# Fitting an antibody to a helical surface of a pyrophosphokinase

How does an antibody grip a patch of helices and loops where greasy side chains, acidic groups and exposed backbone lie side by side? It has to cover the nonpolar parts while giving the polar ones partners to replace the water they lose. That is the problem posed by our target, a 2-amino-4-hydroxy-6-hydroxymethyldihydropteridine pyrophosphokinase from Bacteroidales.

Target sequence: MHTQDISVVLSLGSNCGDRERSVGEAMTWLSGILGDYMESEIYETLPVGHSGANYMNAVVSGSYPGSLSDLEMACKEYERSCGRDEESRREKRVPVDVDIVMADGEILRSRDYACSFFQQGYRQLTDNEKAGR

Starting antibody Fv: VH: EVQLQESGPSLVKPSQTLSLTCSVTGDSITNGLWSWIRKFPGNKLEYMGYIKNNGVTGYHPSLKSRISITRDTSKNQYYLQLNSVTTEDTATYYCASSYNFVWGAGTTVTVSS VL: DIVLTQSPATLSVTPGDSVSLSCRASQSVVRILHWYQQKSHESPRLLIKYADTLESGIPSRFSGSGSGTDFTLSINSVETEDFGMYFCQQNFDPLATFGGGTKLEIK

Structure prediction before any mutation:
Amino acid sequence: MHTQDISVVLSLGSNCGDRERSVGEAMTWLSGILGDYMESEIYETLPVGHSGANYMNAVVSGSYPGSLSDLEMACKEYERSCGRDEESRREKRVPVDVDIVMADGEILRSRDYACSFFQQGYRQLTDNEKAGR
Amino acid sequence: EVQLQESGPSLVKPSQTLSLTCSVTGDSITNGLWSWIRKFPGNKLEYMGYIKNNGVTGYHPSLKSRISITRDTSKNQYYLQLNSVTTEDTATYYCASSYNFVWGAGTTVTVSS
Amino acid sequence: DIVLTQSPATLSVTPGDSVSLSCRASQSVVRILHWYQQKSHESPRLLIKYADTLESGIPSRFSGSGSGTDFTLSINSVETEDFGMYFCQQNFDPLATFGGGTKLEIK
Repeated sequence: MHTQDISVVLSLGSNCGDRERSVGEAMTWLSGILGDYMESEIYETLPVGHSGANYMNAVVSGSYPGSLSDLEMACKEYERSCGRDEESRREKRVPVDVDIVMADGEILRSRDYACSFFQQGYRQLTDNEKAGR
Repeated sequence: EVQLQESGPSLVKPSQTLSLTCSVTGDSITNGLWSWIRKFPGNKLEYMGYIKNNGVTGYHPSLKSRISITRDTSKNQYYLQLNSVTTEDTATYYCASSYNFVWGAGTTVTVSS
Repeated sequence: DIVLTQSPATLSVTPGDSVSLSCRASQSVVRILHWYQQKSHESPRLLIKYADTLESGIPSRFSGSGSGTDFTLSINSVETEDFGMYFCQQNFDPLATFGGGTKLEIK
């Protein structure tokens, strides 16, 4: 059941395969289901703890006409369809992560929110509130 | 209120290029994802492709060699070009907004000699 | 591509009957599945979005259910204005797909 759109900010990341393409495809996916869609550029970051492969990241925002739990389920299914499974988790391979960091102005993932991999993209959205996109 | 309107020729000869315009009011085509869809005689719908907020396009694999979707953000319009048409391309063509669930009125295109 | 299979292809009913239309996806679309009605010479009209959310202005006799791969559109007590084509659509993939449609016609 859905009563009003929710405002969301999502973090995207990939550390294996064609990382830039994987992040770009996830951004395209979100642009089809989010209203007022805004996106950062795709950029590279070091993994947290400096173990493993570098990430390609992006941050996107928009409004979602369903519930937060529906969007969370859709994000998890998207990750699974891109190869996220028990084996990839054990091997710390991230084909693509799609995480909701903020909803309706509230921070849902405060650790992610504080990290540079998120803030780099989020700053682009907040600096860049505009028509030029 | 978002509105979409298709315009273009109603008759195109085989082997020519079909060119259609979608004019959008009530929203900017730089927001979200904008689509072309067609309905064949016999009521089958086919999603043809999209252009997203930043100009990136995606096309149905069966059309990929002959379809092009472009836009002019200053006119708030986006366009369909379909090359090398045959009578099998006879259909009603719609433009649509994915996240708004809004469709244009549709324009019927007949491909015939 | 995600294939949507609608059944039945044609459904003949008398006004007042209650009916269910099926849409089955070849892989999970979670709840990103929508139902449209299309009458002759009209654009598709959204009925249900995200599997079960009734669009504003659509009569409450329409309802939707399902998740994953199996979805149902229900019409409780069909009215004469309901005859026409019904399509499901998914856009879990940005290259969206449609079902083949169900024609609802008067018996």

HC and LC mark the antibody's heavy and light chains, and unmarked residues belong to the target. Numbering runs sequentially along each chain. Every structure and outcome here is computed, and none has been checked by experiment. Each variant is built on and compared with the reference, the best design so far, beginning with the starting Fv.

## HC L33Y and HC Y99L

How does this variant compare with the reference in affinity? It is predicted to fall short.

Tyrosine at HC 33 keeps the contact with G32 and adds S31. Leucine at HC 99, however, only grazes L34 and G35, where tyrosine rested, and HC N54 loses its hydrogen bond to E39. Either edit could be responsible, and neither is kept.

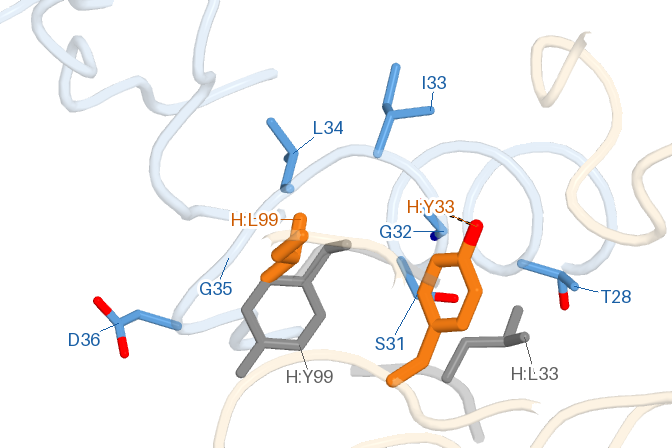
HC L33Y and HC Y99L near target S31, G32, L34 and G35, with old side chains gray, new ones orange and target residues blue. These views use one predicted model apiece and draw its polar contacts as dashes; the discussion ignores those that don't recur across predictions.

## HC S98V and HC Y99Q

Do these CDR-H3 edits damage binding? They don't; predicted binding improves.

Glutamine at HC 99 lies against G32, I33 and L34, shifting from tyrosine's L34 and G35, while HC 98 gives up a faint touch on G32. HC L33 and HC K52 both gain S31, HC N53 replaces HC N54 as hydrogen-bond partner to E39, and LC S28 leaves E77. A slimmer residue at HC 99 may let the interface resettle, though the edits cannot be separated. Both enter the reference.

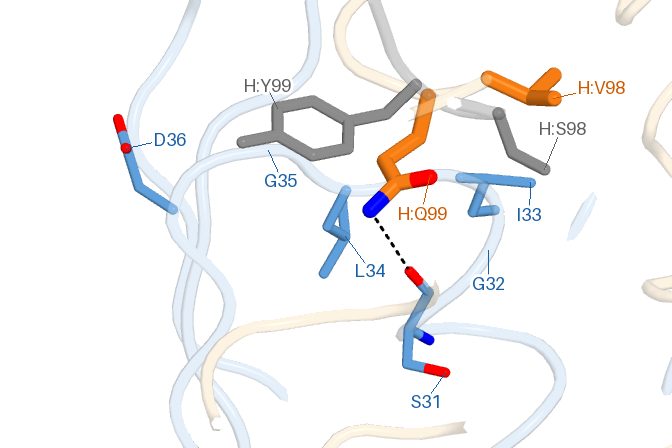
HC S98V and HC Y99Q beside target G32, I33, L34 and G35.

## LC V30I and LC I32G

Which binds more tightly, this variant or the reference? The reference does, by a wide predicted margin.

In the reference's CDR-L1, LC V30 nestles against M73, A74 and E77, and LC I32 meets target I33. The variant cannot be placed reliably on the target. Glycine removes a hydrophobic side chain and may loosen the loop, but crowding by the larger LC I30 is also possible.

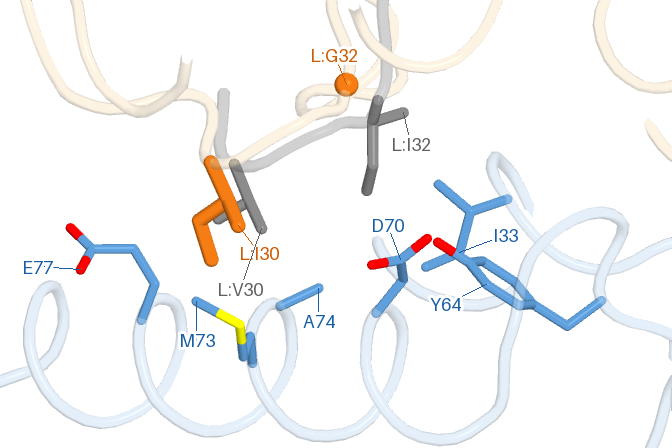
LC V30I and LC I32G with target I33, M73, A74 and E77.

## LC I32R and LC K49Q

Where does this variant's affinity stand against the reference? It is predicted to fall far short.

LC I32 normally touches target I33, and the framework residue LC K49 leans on P65. No trustworthy arrangement emerges for the variant. Burying arginine's charge against a hydrocarbon would plausibly be costly, although the second edit may contribute.

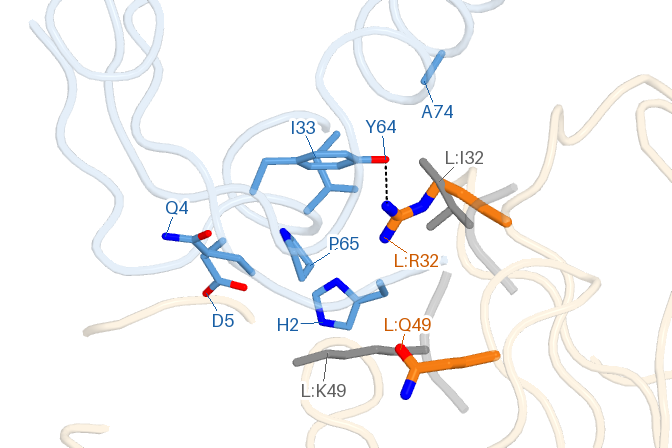
LC I32R and LC K49Q with target I33, Y64 and P65.

## HC N53R

Does this CDR-H2 edit harm binding? It does; modelled binding suffers.

Asparagine rests on Y37 and hydrogen-bonds to E39. Arginine forms a salt bridge with E39 but abandons Y37, and neighboring HC K52 loses S31. Since HC K52 already pairs with E39, a second positive charge may add too little to repay the lost packing.

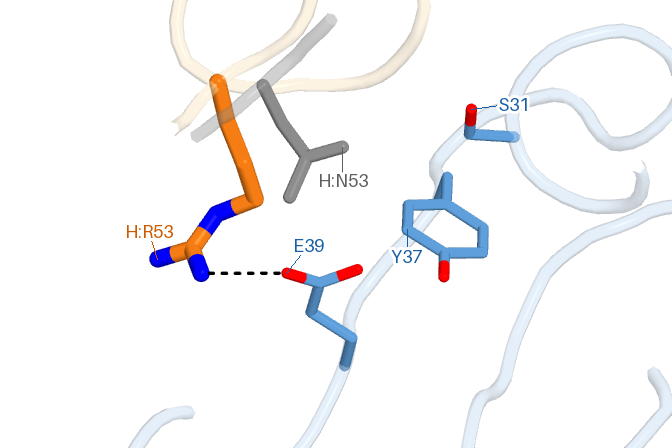
HC N53R with target S31, Y37 and E39.

## HC L33I

Which holds the target more tightly, the isoleucine variant or the reference? The reference is predicted to.

Leucine in this CDR-H1 position spans S31 and G32, whereas isoleucine reaches only S31. HC K52 trades its S31 contact for a hydrogen bond to T28, and HC N53 loses both Y37 and E39. Moving a branch closer to the backbone appears to disturb the adjacent loop too.

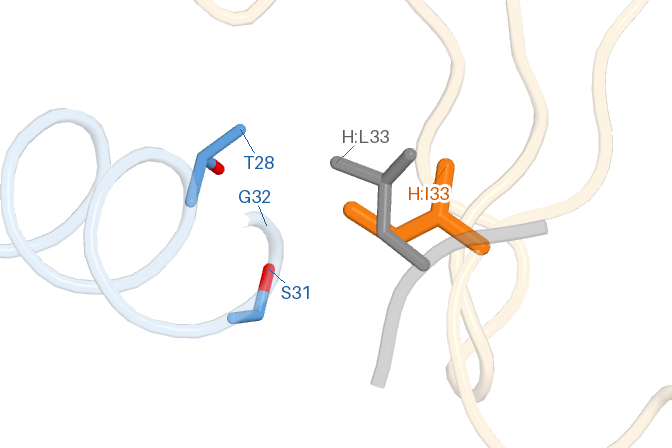
HC L33I with target T28, S31 and G32.

## HC L33I and LC Y50F

How does this pair compare with the reference in affinity? The prediction is a close match.

HC L33I brings the same contact losses as before. In CDR-L2, removing the hydroxyl of LC Y50 replaces a hydrogen bond to the I33 backbone with packing against that residue; the ring keeps Y64 and P65 but leaves G66. Since HC L33I alone scores worse, phenylalanine seems to compensate, perhaps through nonpolar contact. The reference stays.

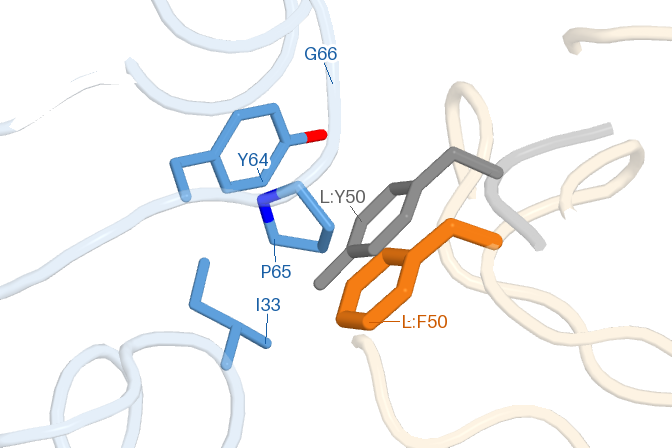
LC Y50F with target I33, Y64, P65 and G66.

## HC L33P and LC F92I

Is binding damaged by these edits? It is; predicted binding suffers badly.

In the reference, LC F92 of CDR-L3 lies among W29, A74, E77 and Y78, its backbone hydrogen-bonded to W29, while HC L33 covers S31 and G32. The variant's placement is too uncertain to read contacts from. Isoleucine may fill the ring's space poorly, proline may distort CDR-H1, or both.

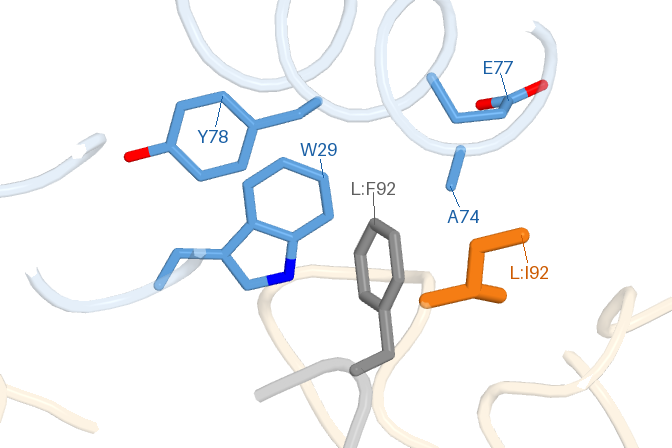
LC F92I with target W29, A74, E77 and Y78.

## HC N100D and LC K49G

Which is the tighter binder, variant or reference? Neither; they look equivalent in the prediction.

HC 100 loses its glancing contact with G35 and D36, and LC 49 lets go of P65. HC V98 gains G32, while HC L33 loses S31 and HC Q99 loses G32 and I33. These contacts seem to be expendable or offset here. Neither edit is carried forward.

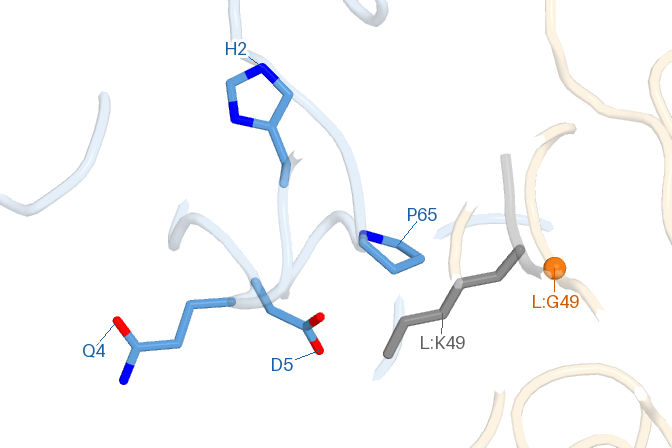
LC K49G with target H2, Q4, D5 and P65.

## HC K52R and HC V98S

How does this variant measure up in affinity? It is predicted to outperform the reference.

Like lysine, arginine at HC 52 lies along M27 and T28 and forms a salt bridge with E39. It drops S31 but adds hydrogen bonds to T28 and the G24 backbone. The restored HC S98 brushes G32, while HC L33 loses S31 and HC Q99 eases off G32 and I33. Arginine's broad, donor-rich tip is a plausible source of the gain, though it is not tested alone. Both edits are kept.

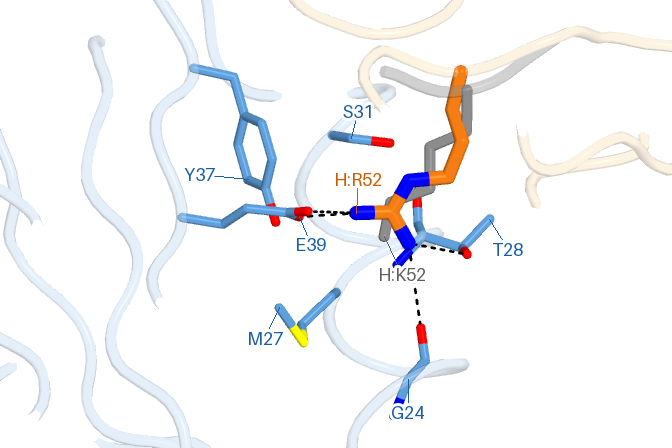
HC K52R with target G24, M27, T28 and E39.

## HC G32T and HC N53D

Do these edits weaken binding? They don't; computed binding is stable.

HC 32 only skims S31, as either residue. Aspartate at HC 53 leaves Y37 and E39, as might be expected of an acid facing another acid. Meanwhile HC N31 picks up Y37, including a hydrogen bond to its backbone, and HC R52 exchanges M27 packing for a hydrogen bond to S31. These gains may balance the losses, and the reference is unchanged.

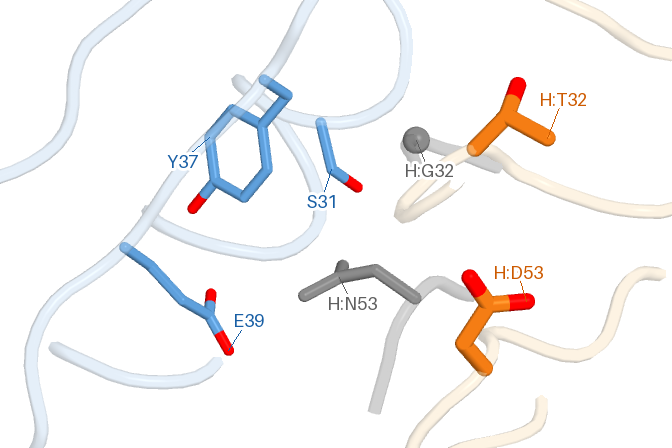
HC G32T and HC N53D with target S31, Y37 and E39.

## LC L54T

Does the variant or the reference bind more tightly? Neither; their predicted affinities look alike.

This CDR-L2 position makes no lasting contact with the target as leucine or as threonine, which probably explains the indifference. Leucine stays.

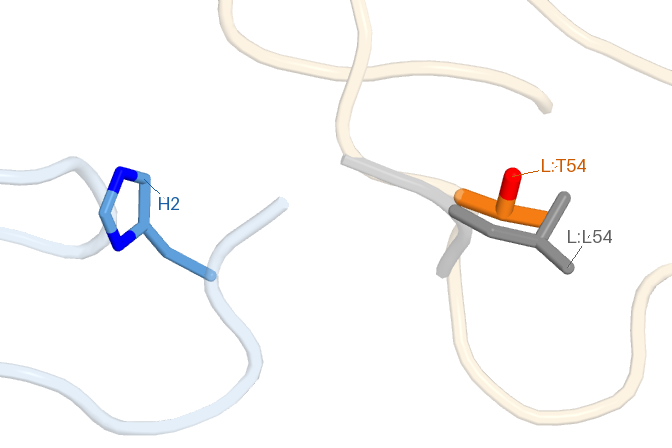
LC L54T with target H2.

## HC Y50K and HC R52W

How does affinity fare against the reference with these edits? It falls far short in the prediction.

HC Y50 and HC R52 both lie against T28 in the reference, with the arginine also bonding to G24, T28 and E39. The variant yields no dependable binding geometry. Tryptophan cannot form the salt bridge, and lysine lacks tyrosine's flat face, so either could undermine this patch.

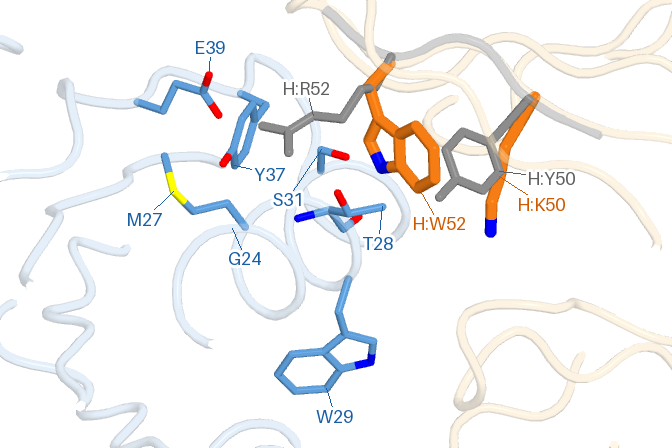
HC Y50K and HC R52W, with the variant laid onto the earlier design's pose, near target G24, M27, T28 and E39.

## HC R52T and LC N91K

Does this pair impair binding? It does; binding is predicted to suffer.

Threonine at HC 52 scarcely reaches T28 and S31, giving up arginine's hydrogen bonds and salt bridge. Lysine at LC 91 loses asparagine's hydrogen bond to the G32 backbone and merely grazes I33. LC F92 gains A74, apparently too little to offset polar losses on both chains.

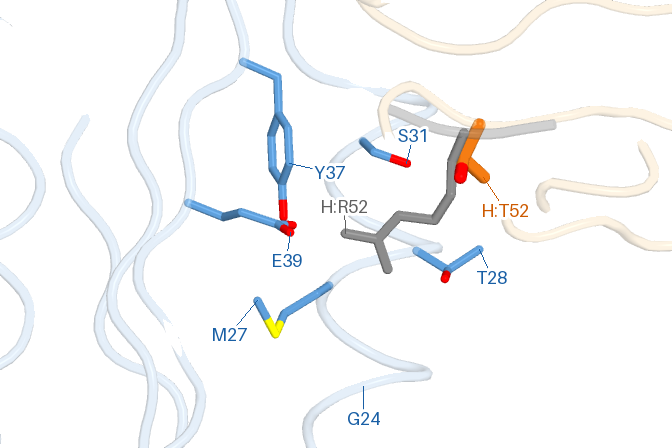
HC R52T with target G24, T28, S31 and E39.

## HC R52H and LC D52A

Which has the tighter grip, this variant or the reference? The reference does, as modelled.

Histidine keeps contact with T28 and hydrogen-bonds to S31, but misses G24, M27 and E39, and HC N53 loses Y37. LC 52 has no steady contact before or after. That points toward the shorter, mostly neutral histidine as the cause, without proving it.

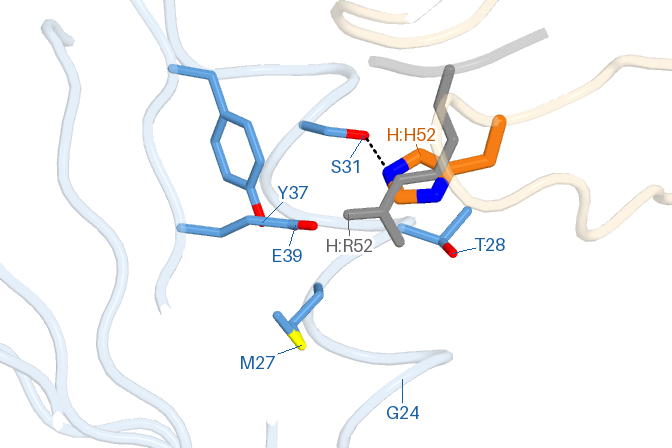
HC R52H with target G24, M27, T28, S31 and E39.

## LC T53I

How does this variant's affinity compare with that of the reference? It is predicted to come out ahead.

Threonine at this CDR-L2 position has no persistent target contact, whereas isoleucine settles against P65. Proline's ring offers a nonpolar surface, and replacing a hydroxyl with more hydrocarbon likely covers it better. This edit stands alone, so it earns the credit and joins the reference.

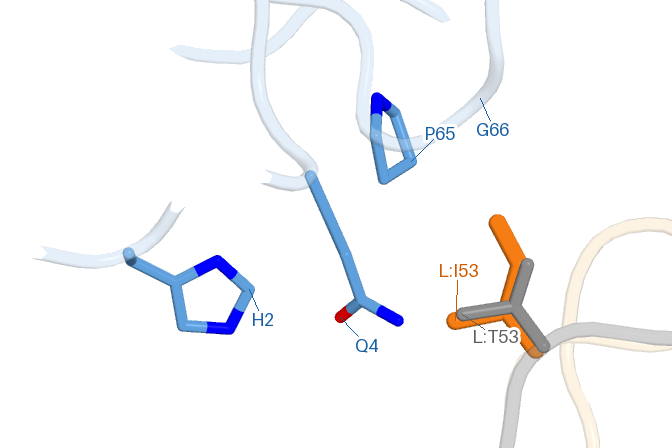
LC T53I with target P65 and G66.

## HC Q99L and LC F92Y

Do these edits damage binding? They do; computed binding suffers greatly.

Leucine at HC 99 presses on I33 and L34, where glutamine only skimmed the surface. Tyrosine at LC 92 retains W29 and Y78 and adds a hydrogen bond to the Y78 backbone, but loses E77. HC N53 also loses its hydrogen bond to E39. These contacts do not readily explain so large a drop, and neither edit is kept.

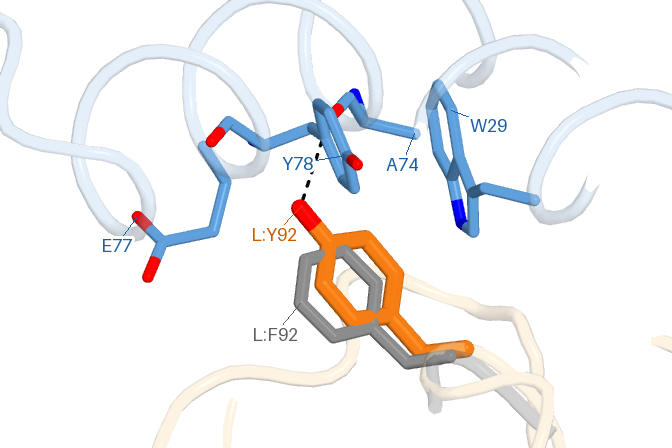
LC F92Y with target W29, A74, E77 and Y78.

## The design carrying HC K52R, HC Y99Q and LC T53I

The best design overall is the LC T53I variant, which inherits HC K52R and HC Y99Q, with HC 98 back at serine. It is predicted to bind far better than the starting Fv, and its interface is modelled with confidence.

Final sequence: VH: EVQLQESGPSLVKPSQTLSLTCSVTGDSITNGLWSWIRKFPGNKLEYMGYIRNNGVTGYHPSLKSRISITRDTSKNQYYLQLNSVTTEDTATYYCASSQNFVWGAGTTVTVSS VL: DIVLTQSPATLSVTPGDSVSLSCRASQSVVRILHWYQQKSHESPRLLIKYADILESGIPSRFSGSGSGTDFTLSINSVETEDFGMYFCQQNFDPLATFGGGTKLEIK

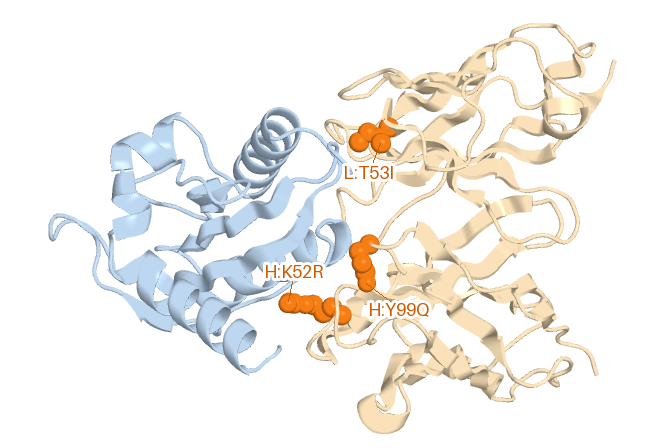
The whole final complex, with the target pale blue, the binder pale orange and side chains that differ from the start as orange spheres.

So what does this target want from a binder? On the heavy chain, the predictions favor a long, positive hydrogen-bond donor at HC 52, where arginine links T28 and E39 while lying along M27. Around it, HC Y50 covers T28, HC L33 covers G32, and HC N53 joins Y37 to E39. Glutamine is retained at HC 99, though it is not a main contact in the final interface.

On the light chain, they favor nonpolar side chains: LC V30 against M73, A74 and E77, LC I32 against I33, LC I53 against P65, and LC F92 among W29, E77 and Y78, with LC P94 also on W29. An aromatic ring at LC 50 covers Y64 and P65, and its hydroxyl appears optional. LC R31 pairs with D70, and LC N91 bonds to the G32 backbone.

The predictions disfavor HC N53R and HC L33I as single edits. They also caution against replacing HC R52, LC I32 or LC F92, or putting leucine at HC 99, although that evidence comes entirely from paired edits. At this site, a new salt bridge or hydrogen bond does not by itself promise better predicted binding, so weigh it against the contacts it displaces.